The binder covers a patch of its target, a PqqD family protein from Candidatus Altarchaeota, where strands and loops lie beside helices and hydrophobic side chains mix with charged ones. The binder is an antibody Fv.

Target sequence: MICPKAKGINKKSTGFKPVLVNDNEKAFIVDPKVFIVWSLCNGKNTIDDIRHKLEHKLGLGKKERIDVNILDVLSSLERIGLIEDQKLPAAT

Starting design: VH: EVKLEESGGGLVQPGGSMKLSCAASGFAFSDFGMNWVRQSPEKGLEWVAEIGSPLRRSAIYYAESVKERFTILRDDSKSSVYLQMNSLRAEDTGIYYCSRQAKQSFLFYTNYMDVWGAGTTVTVSS VL: DIQMTQSPTSLSASVGETVTITCRTSENIYAEVTWYQQKQGKSPQVLVYNTNILFDGVPSRFSGSGSGTQYSLKINSLQPEDFGTYYCQHSSEDHPTFGGGTKLEIK

Backbone model:
Amino acid sequence: MICPKAKGINKKSTGFKPVLVNDNEKAFIVDPKVFIVWSLCNGKNTIDDIRHKLEHKLGLGKKERIDVNILDVLSSLERIGLIEDQKLPAAT
Amino acid sequence: EVKLEESGGGLVQPGGSMKLSCAASGFAFSDFGMNWVRQSPEKGLEWVAEIGSPLRRSAIYYAESVKERFTILRDDSKSSVYLQMNSLRAEDTGIYYCSRQAKQSFLFYTNYMDVWGAGTTVTVSS
Amino acid sequence: DIQMTQSPTSLSASVGETVTITCRTSENIYAEVTWYQQKQGKSPQVLVYNTNILFDGVPSRFSGSGSGTQYSLKINSLQPEDFGTYYCQHSSEDHPTFGGGTKLEIK
């Protein structure tokens, strides 16, 4: 997974528990950290870009690590249809 | 056996204060978010407050009707959740249930309640 | 807030009958419905979550269905222990929202 791209919609951008809806009209109430990851999936950010931006938004210092594995978050989002993997094109 | 046991209810005057307690047993308390839900004939079931597990950084949420008057707390070392109620009003009268949120993942909230206590009655009356 | 309207408000039925309780919502709730049973003088207990998934230990005579803005709980072959009040709950908002309840009484 190189540069993931978000799918689906944010049904509710207000309140304290974000809701994402996939293309099959299934709603998921997500953790705020998961919502930040999803919103950073623009097809151009690498996994490292997403991790760095998430850590910055959360105010984590250099010895503090996110208690969430970004790859596990992205894999779960892909499985439920909320991101698509932007794999590198074959060399031509 | 998974159990929730509320205590601390009773009669209180308007403007008074009361603290409810909920003792949990039979499960890994720190893995779960907890709720207070109240019930009255006039309003039926009404969510009051939520406190998340450490997975959710123990995030706290209140119903608008109780915000700034009620405080929810948890003590994972005692497997307990509390509700401090101040500036009580007649409309706060009801049966108060402690309830456990269904098991959470680090990704997704589960907002149904799979274990409920028997409830404790709060009566706010002159 | 999404409004949840249960119907009927009360229902009388005999042991052995099949009944259906309905919950309508003011907008699409994307199958985020939970059903609870509350027996007289007891606290609520979960029966069904995510519209149609039976909670562990719930008899198979209970079933849930629905989509969009309309959801149902069906109880086949009523037993004496099934009488009480049933609530739907929606939770894709910031907090749980409950229906007004359906009281199921023995005829």

Numbering runs sequentially along each chain and follows no antibody scheme. Binder residues are marked VH or VL, and unmarked residues belong to the target. Every structure and outcome here is computed, so each is presumably a fair guess, but none is a measurement. Each candidate is built from the best design so far, the incumbent, and compared with it. Swaps carry forward only when their candidate becomes the incumbent.

Q: What happens with VH Phe106 to Ile, in CDR-H3?

A: The modelled interface is about the same, and the starting design stays. Both side chains rest against Val68 in a target loop, so that contact apparently needs no ring.

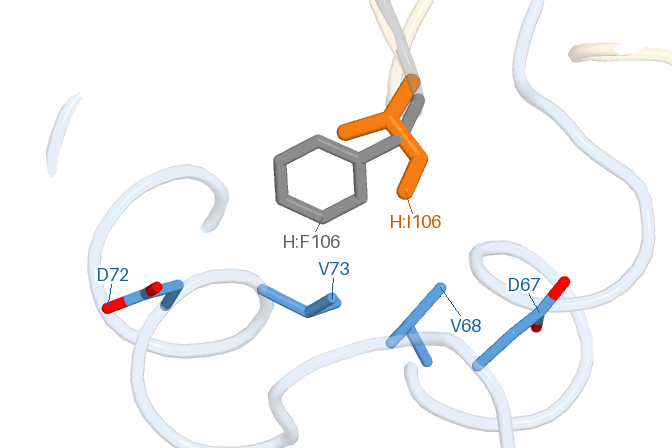
VH Phe106 to Ile near Val68 and Asp72, with the old side chain gray, the new one orange and target residues blue. In every panel, a dashed line is a polar contact in that particular model; some don't hold up in repeat predictions, and the text doesn't count them.

Q: What about VL Tyr30 to Asn in CDR-L1, together with VL Glu93 to Gln in CDR-L3?

A: The modelled interface holds level, so neither swap is kept. VL Tyr30 lies across Lys11, Val21, Glu25 and Ala27, whereas the smaller Asn only grazes the stretch from Asn24 to Ala27. VL Gln93 brushes Ser13 and Ile29, where Glu had no lasting contact. VH Phe106 also gains Val34, which may offset the lost packing.

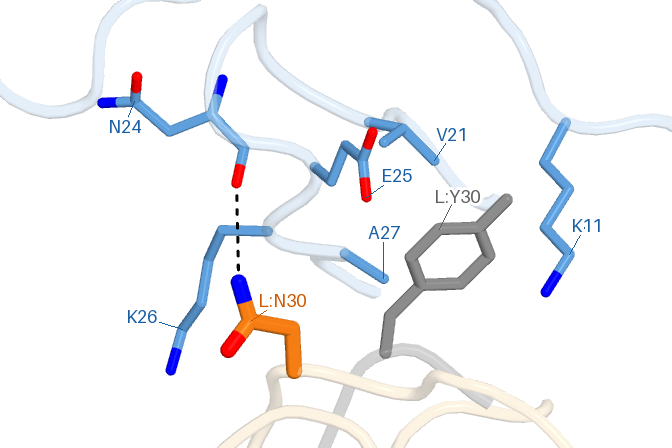
VL Tyr30 to Asn, with Lys11, Val21, Glu25 and Ala27.

Q: How does VH Tyr109 to Ala, in CDR-H3, fare?

A: The modelled interface deteriorates. The tyrosine contacts Lys17, Ile29 and Val30, and its backbone hydrogen-bonds to that of Ile29. With Ala, the binder cannot be placed reliably, suggesting that the large side chain helps seat the loop.

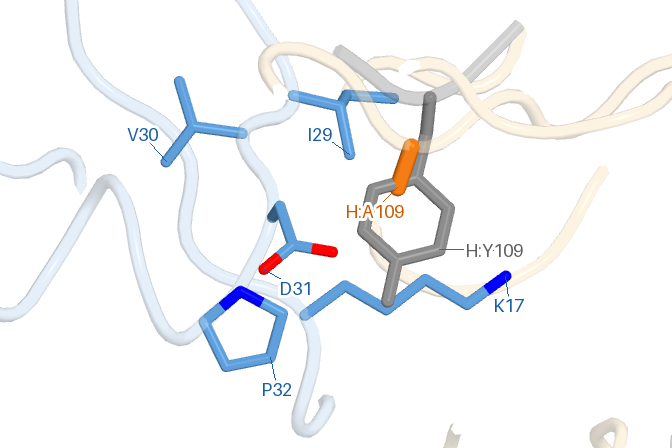
VH Tyr109 to Ala beside Lys17, Ile29 and Val30.

Q: What follows from VL Ser91 to Phe, in CDR-L3?

A: The modelled interface improves, making this candidate the incumbent. Serine scarcely reaches Ile29, while the ring presses against both Ile29 and Lys17. It probably fills spare room beside the isoleucine and the lysine's hydrocarbon stem.

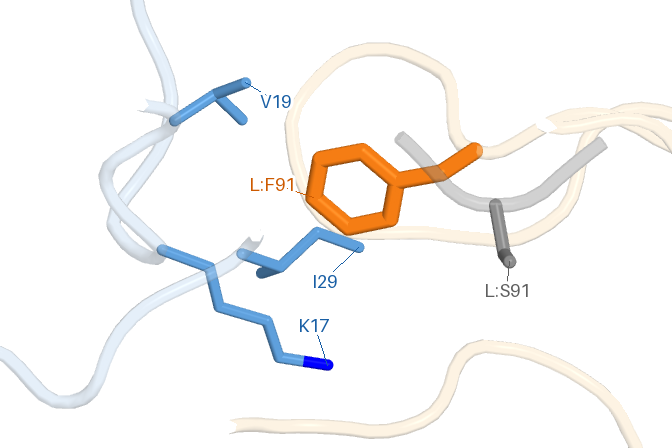
VL Ser91 to Phe among Lys17, Val19 and Ile29.

Q: And VH Phe106 to Tyr?

A: This swap improves the modelled interface and is carried forward. Either ring sits against Val68, and the only gain is elsewhere, a hydrogen bond from VL Asn28 to Glu25 that the starting design also had. The local contacts do not explain the result.

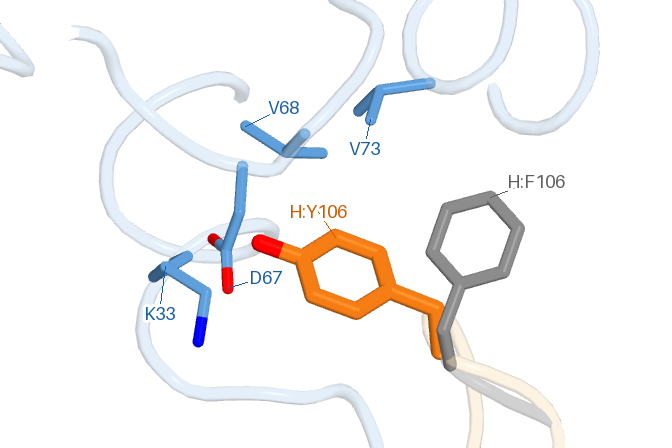
VH Phe106 to Tyr near Asp67, Val68 and Val73.

Q: What comes of pairing VH Leu107 to Ile, in CDR-H3, with VL Ser92 to Leu, in CDR-L3?

A: The modelled interface improves, and both swaps join the incumbent. VH Ile107 keeps the backbone hydrogen bond to Asp31 and the helix contacts with Val34 and Val73, and adds Ser76. VL Leu92 meets the hydrophobic Val19, where serine had no stable partner.

Nearby, VL Tyr30 gains a backbone hydrogen bond with Ala27 and VL Asp94 a salt bridge with Lys12, while VL Phe91 loses Lys17 and VL Glu93 loses a hydrogen bond to Thr14. This candidate alone cannot divide the credit between its swaps.

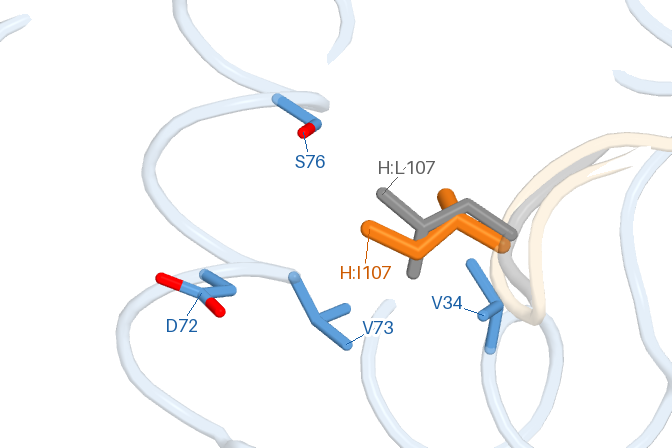
VH Leu107 to Ile, with Val34, Val73 and Ser76.

Q: What does VL Tyr30 to Arg do?

A: The modelled interface deteriorates sharply. Arginine forms a salt bridge with Glu25, and VL Glu32 gains one with Lys26, but the tyrosine's contacts with Lys11 and Val21 vanish. So do the links from VL Asn28 to Glu25, VL Leu92 to Val19 and VL Asp94 to Lys12. Since Asn was tolerated in an earlier pair, losing the ring may matter less than placing a long, positive side chain near target lysines.

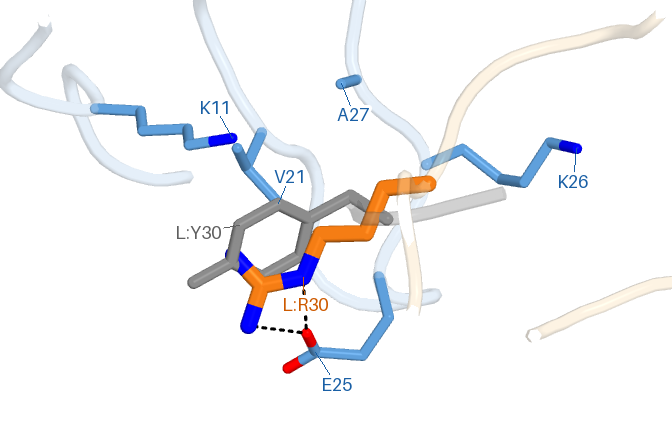
VL Tyr30 to Arg near Lys11, Glu25 and Lys26.

Q: What about the reversal VH Ile107 to Leu?

A: Here the modelled interface deteriorates, so Ile stays. Leucine retains Asp31, Val34 and Val73 but loses Ser76, and neighboring VH Phe108 loses Phe28. This isolates a benefit of Ile, whose branch close to the backbone presumably fits the helices better.

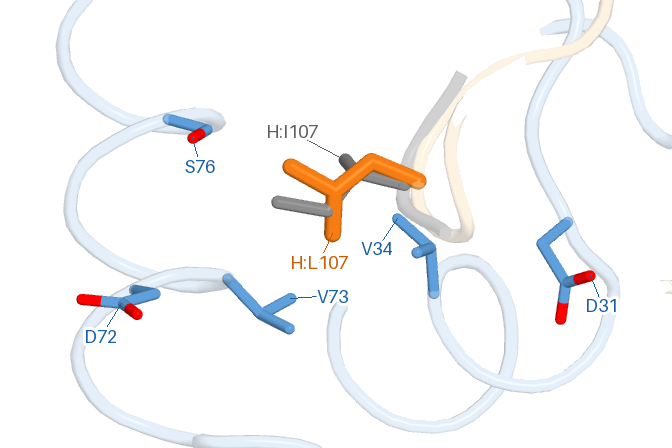
VH Ile107 to Leu beside Val34, Val73 and Ser76.

Q: How do VH Tyr109 to Pro and, in CDR-L3, VL Asp94 to Leu fare together?

A: The modelled interface deteriorates greatly, with no dependable placement of the binder. In the incumbent, VH Tyr109 spans Lys17 and Ile29 through Pro32, while VL Asp94 engages Lys12, Phe16 and Lys17. Proline lacks both an aromatic ring and a backbone NH, and leucine lacks the charge, so either swap could be responsible.

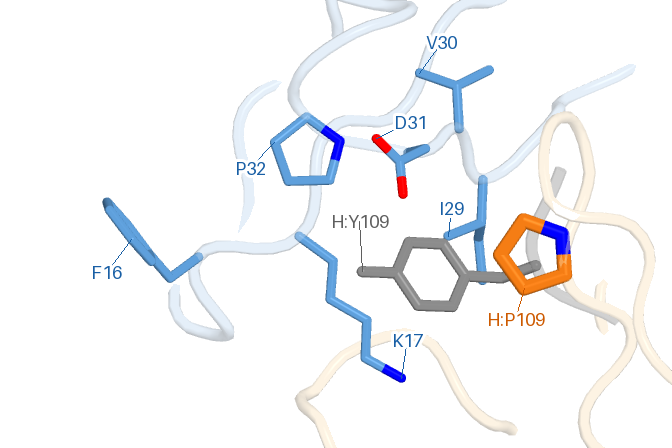
VH Tyr109 to Pro, with Lys17, Ile29 and Pro32.

Q: What happens with VH Tyr109 to Phe?

A: The modelled interface is essentially unchanged, and the incumbent stands. Phenylalanine reproduces the tyrosine's contacts, backbone hydrogen bond included, so the hydroxyl seems dispensable. Added packing of VH Arg56 against Asp31 and VL Phe91 against Lys17 brings no clear advantage.

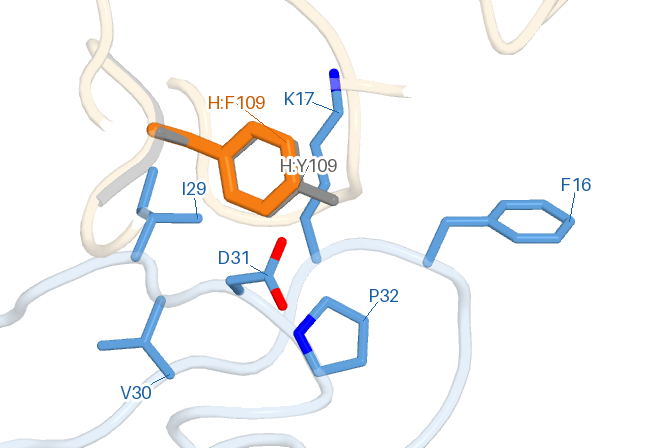
VH Tyr109 to Phe near Lys17, Asp31 and Pro32.

Q: And VH Tyr109 to Gly combined with VL Asp94 to Thr?

A: With this pair the modelled interface deteriorates severely. Glycine keeps only the backbone hydrogen bond to Ile29. Threonine touches Thr14 in place of Lys12, Phe16 and Lys17. Although VL Phe91 regains Lys17, both swapped sites lose contacts, and their shares of the damage cannot be separated.

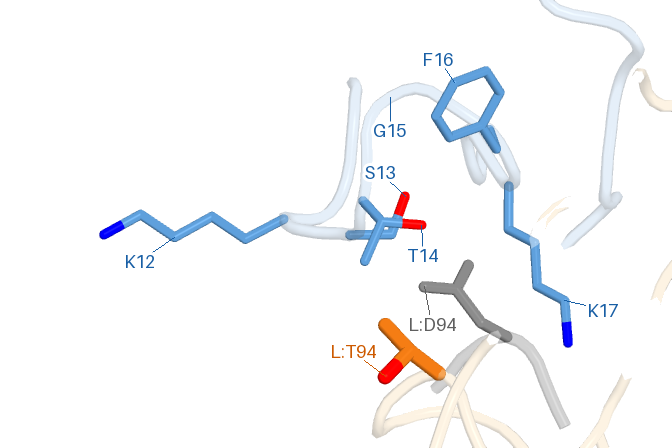
VL Asp94 to Thr beside Lys12, Thr14 and Lys17.

Q: What follows from VH Tyr109 to Met?

A: The modelled interface deteriorates by a wide margin. Methionine keeps Lys17, Ile29 and the backbone bond but leaves Val30, Asp31 and Pro32. VL Phe91 picks up Lys17, while VL Asp94 loses its hydrogen bond to that residue's backbone. A flexible hydrophobic chain seems a poor substitute for a broad, flat ring.

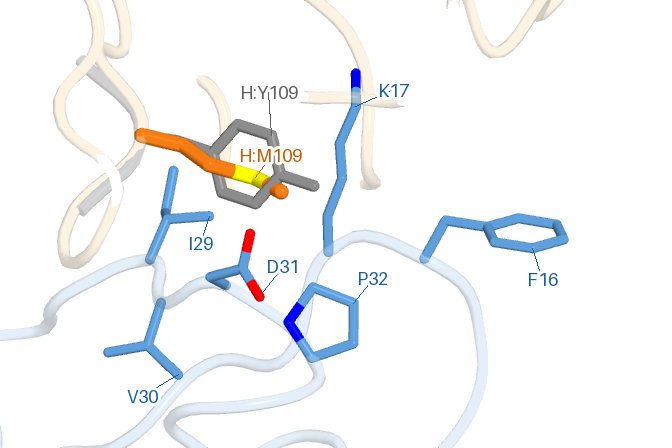
VH Tyr109 to Met, with Lys17 and Ile29 through Pro32.

Q: How about VH Tyr109 to Ser?

A: Again the modelled interface deteriorates sharply. Serine holds only Ile29, by packing and the backbone bond. VL Tyr30 loses Lys26, and VL Asp94 loses Lys12 and Phe16. VH Arg56 settles against Asp31, but VH Arg57 nears the likewise positive Lys33. Such scattered changes suggest that a small residue here lets the whole binder shift.

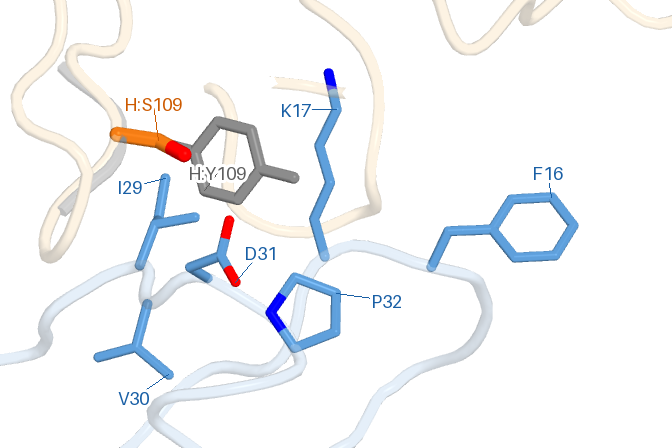
VH Tyr109 to Ser near Phe16, Lys17 and Ile29.

Q: What does VL Asp94 to Glu do?

A: The modelled interface deteriorates. Glutamate preserves the hydrogen bonds with Lys17 and adds one to Thr14, but gives up the Lys12 salt bridge and the Phe16 contact. VH Tyr109 also loses Asp31. The charge is the same, so the extra length probably misplaces the carboxylate.

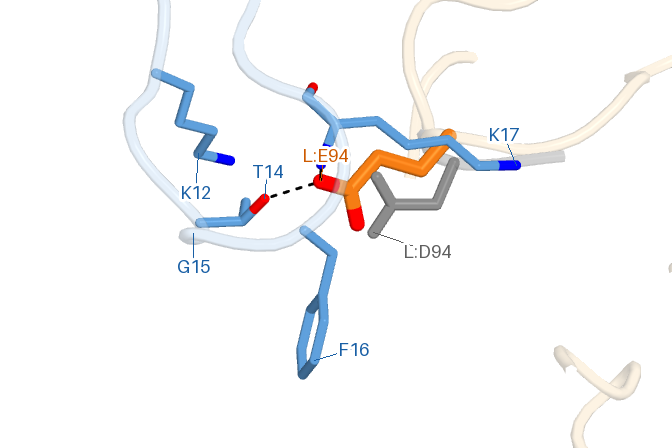
VL Asp94 to Glu among Lys12, Thr14, Phe16 and Lys17.

Q: And VL Asp94 to Leu on its own?

A: The modelled interface deteriorates greatly, even with VH Tyr109 intact. Leucine lies along Ser13, Gly15 and Lys17, without the salt bridge or hydrogen bonds. Nonpolar contact apparently cannot replace polar pairing at this lysine-flanked loop.

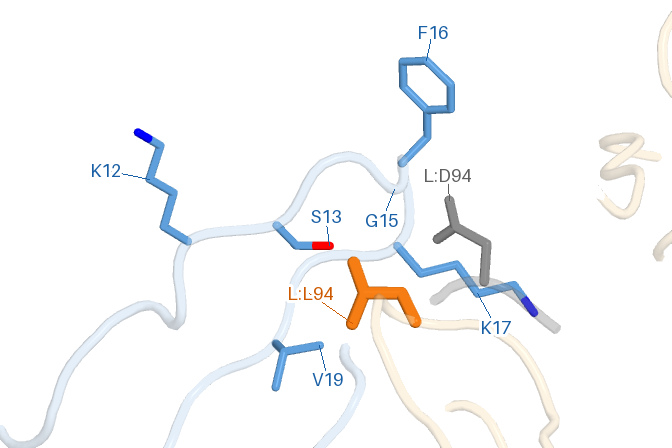
VL Asp94 to Leu, with Lys12, Ser13, Gly15 and Lys17.

Q: What comes of VH Tyr106 to Ile?

A: The modelled interface stays about level, and Tyr remains. In the incumbent, the tyrosine touches Val68 and by now also hydrogen-bonds to Asp72. Isoleucine keeps just Val68, which suggests that the bond adds little.

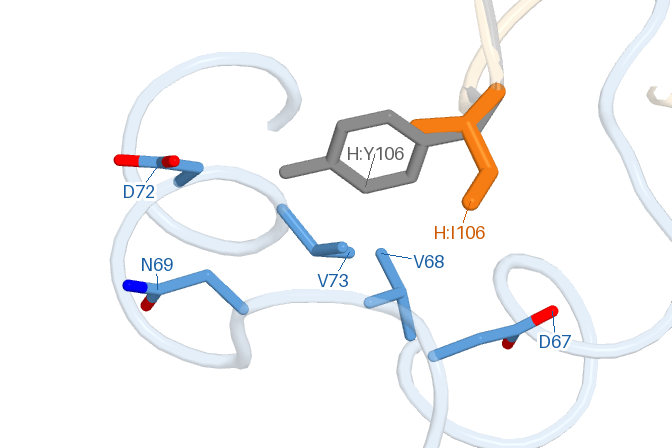
VH Tyr106 to Ile beside Val68, Asn69 and Asp72.

Q: How does VH Phe108 to Tyr, in CDR-H3, fare alongside VL Leu92 to Ile?

A: The modelled interface deteriorates severely. VH Tyr108 retains Phe28, Val30 and Ile80 but loses Ser76, and VL Ile92 only skims Lys12, Val19 and Ala27. VH Tyr109 loses Asp31 and VL Phe91 loses Ile29, despite gains elsewhere, such as VH Tyr106 against Val73. A hydroxyl in a mostly nonpolar site could be costly, as could looser packing at Val19, but neither swap is tested alone.

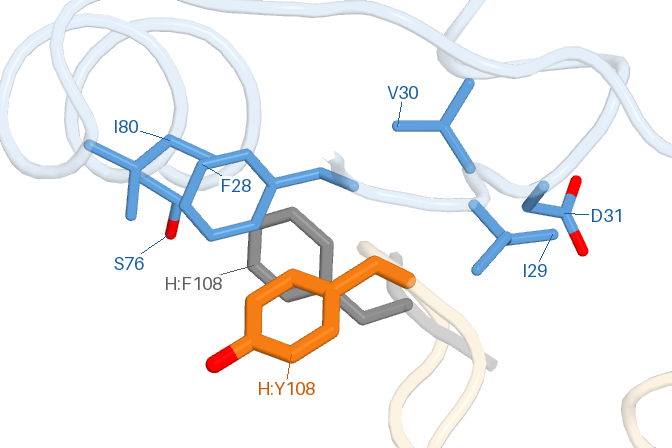
VH Phe108 to Tyr among Phe28, Val30, Ser76 and Ile80.

The best design carries VH Phe106 to Tyr, VH Leu107 to Ile, VL Ser91 to Phe and VL Ser92 to Leu. Its modelled interface improves greatly on the start and is predicted with confidence.

Final design: VH: EVKLEESGGGLVQPGGSMKLSCAASGFAFSDFGMNWVRQSPEKGLEWVAEIGSPLRRSAIYYAESVKERFTILRDDSKSSVYLQMNSLRAEDTGIYYCSRQAKQSYIFYTNYMDVWGAGTTVTVSS VL: DIQMTQSPTSLSASVGETVTITCRTSENIYAEVTWYQQKQGKSPQVLVYNTNILFDGVPSRFSGSGSGTQYSLKINSLQPEDFGTYYCQHFLEDHPTFGGGTKLEIK

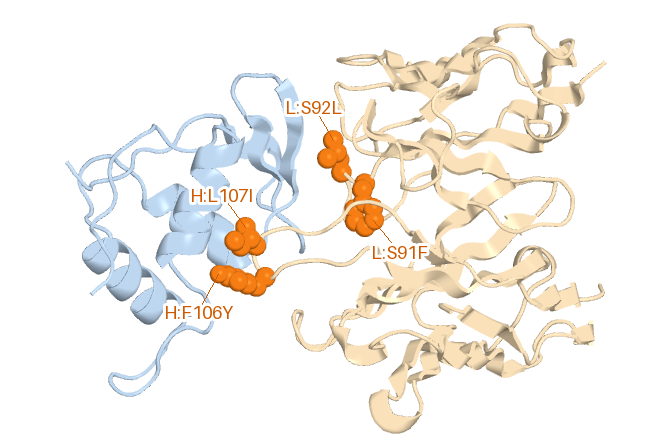
The whole final complex, with the target pale blue, the binder pale orange and side chains that differ from the start as orange spheres.

The predictions favor a CDR-H3 that pairs its backbone with Ile29 and Asp31 and covers the hydrophobic surface around them. That means an aromatic ring, Tyr or Phe, at VH 109, and Ile over Leu at VH 107. Phe is the safer choice at VH 108, against Phe28, Val30 and Ile80. VH 106 is more forgiving: Tyr outdoes Phe, yet Ile comes out about level with each.

On the light chain, they favor Phe at VL 91 against Ile29 and the short, negative Asp at VL 94 by Lys12 and Lys17. VL Tyr30 and VL Leu92 cover the strands, though the leucine's own contribution is unproven. The salt bridges from VH Glu50 to Lys17 and VH Arg56 to Asp31 remain, untested by any swap. The predictions argue against small or flexible residues at VH 109, a longer or nonpolar one at VL 94, Arg at VL 30, and VH Tyr108 combined with VL Ile92.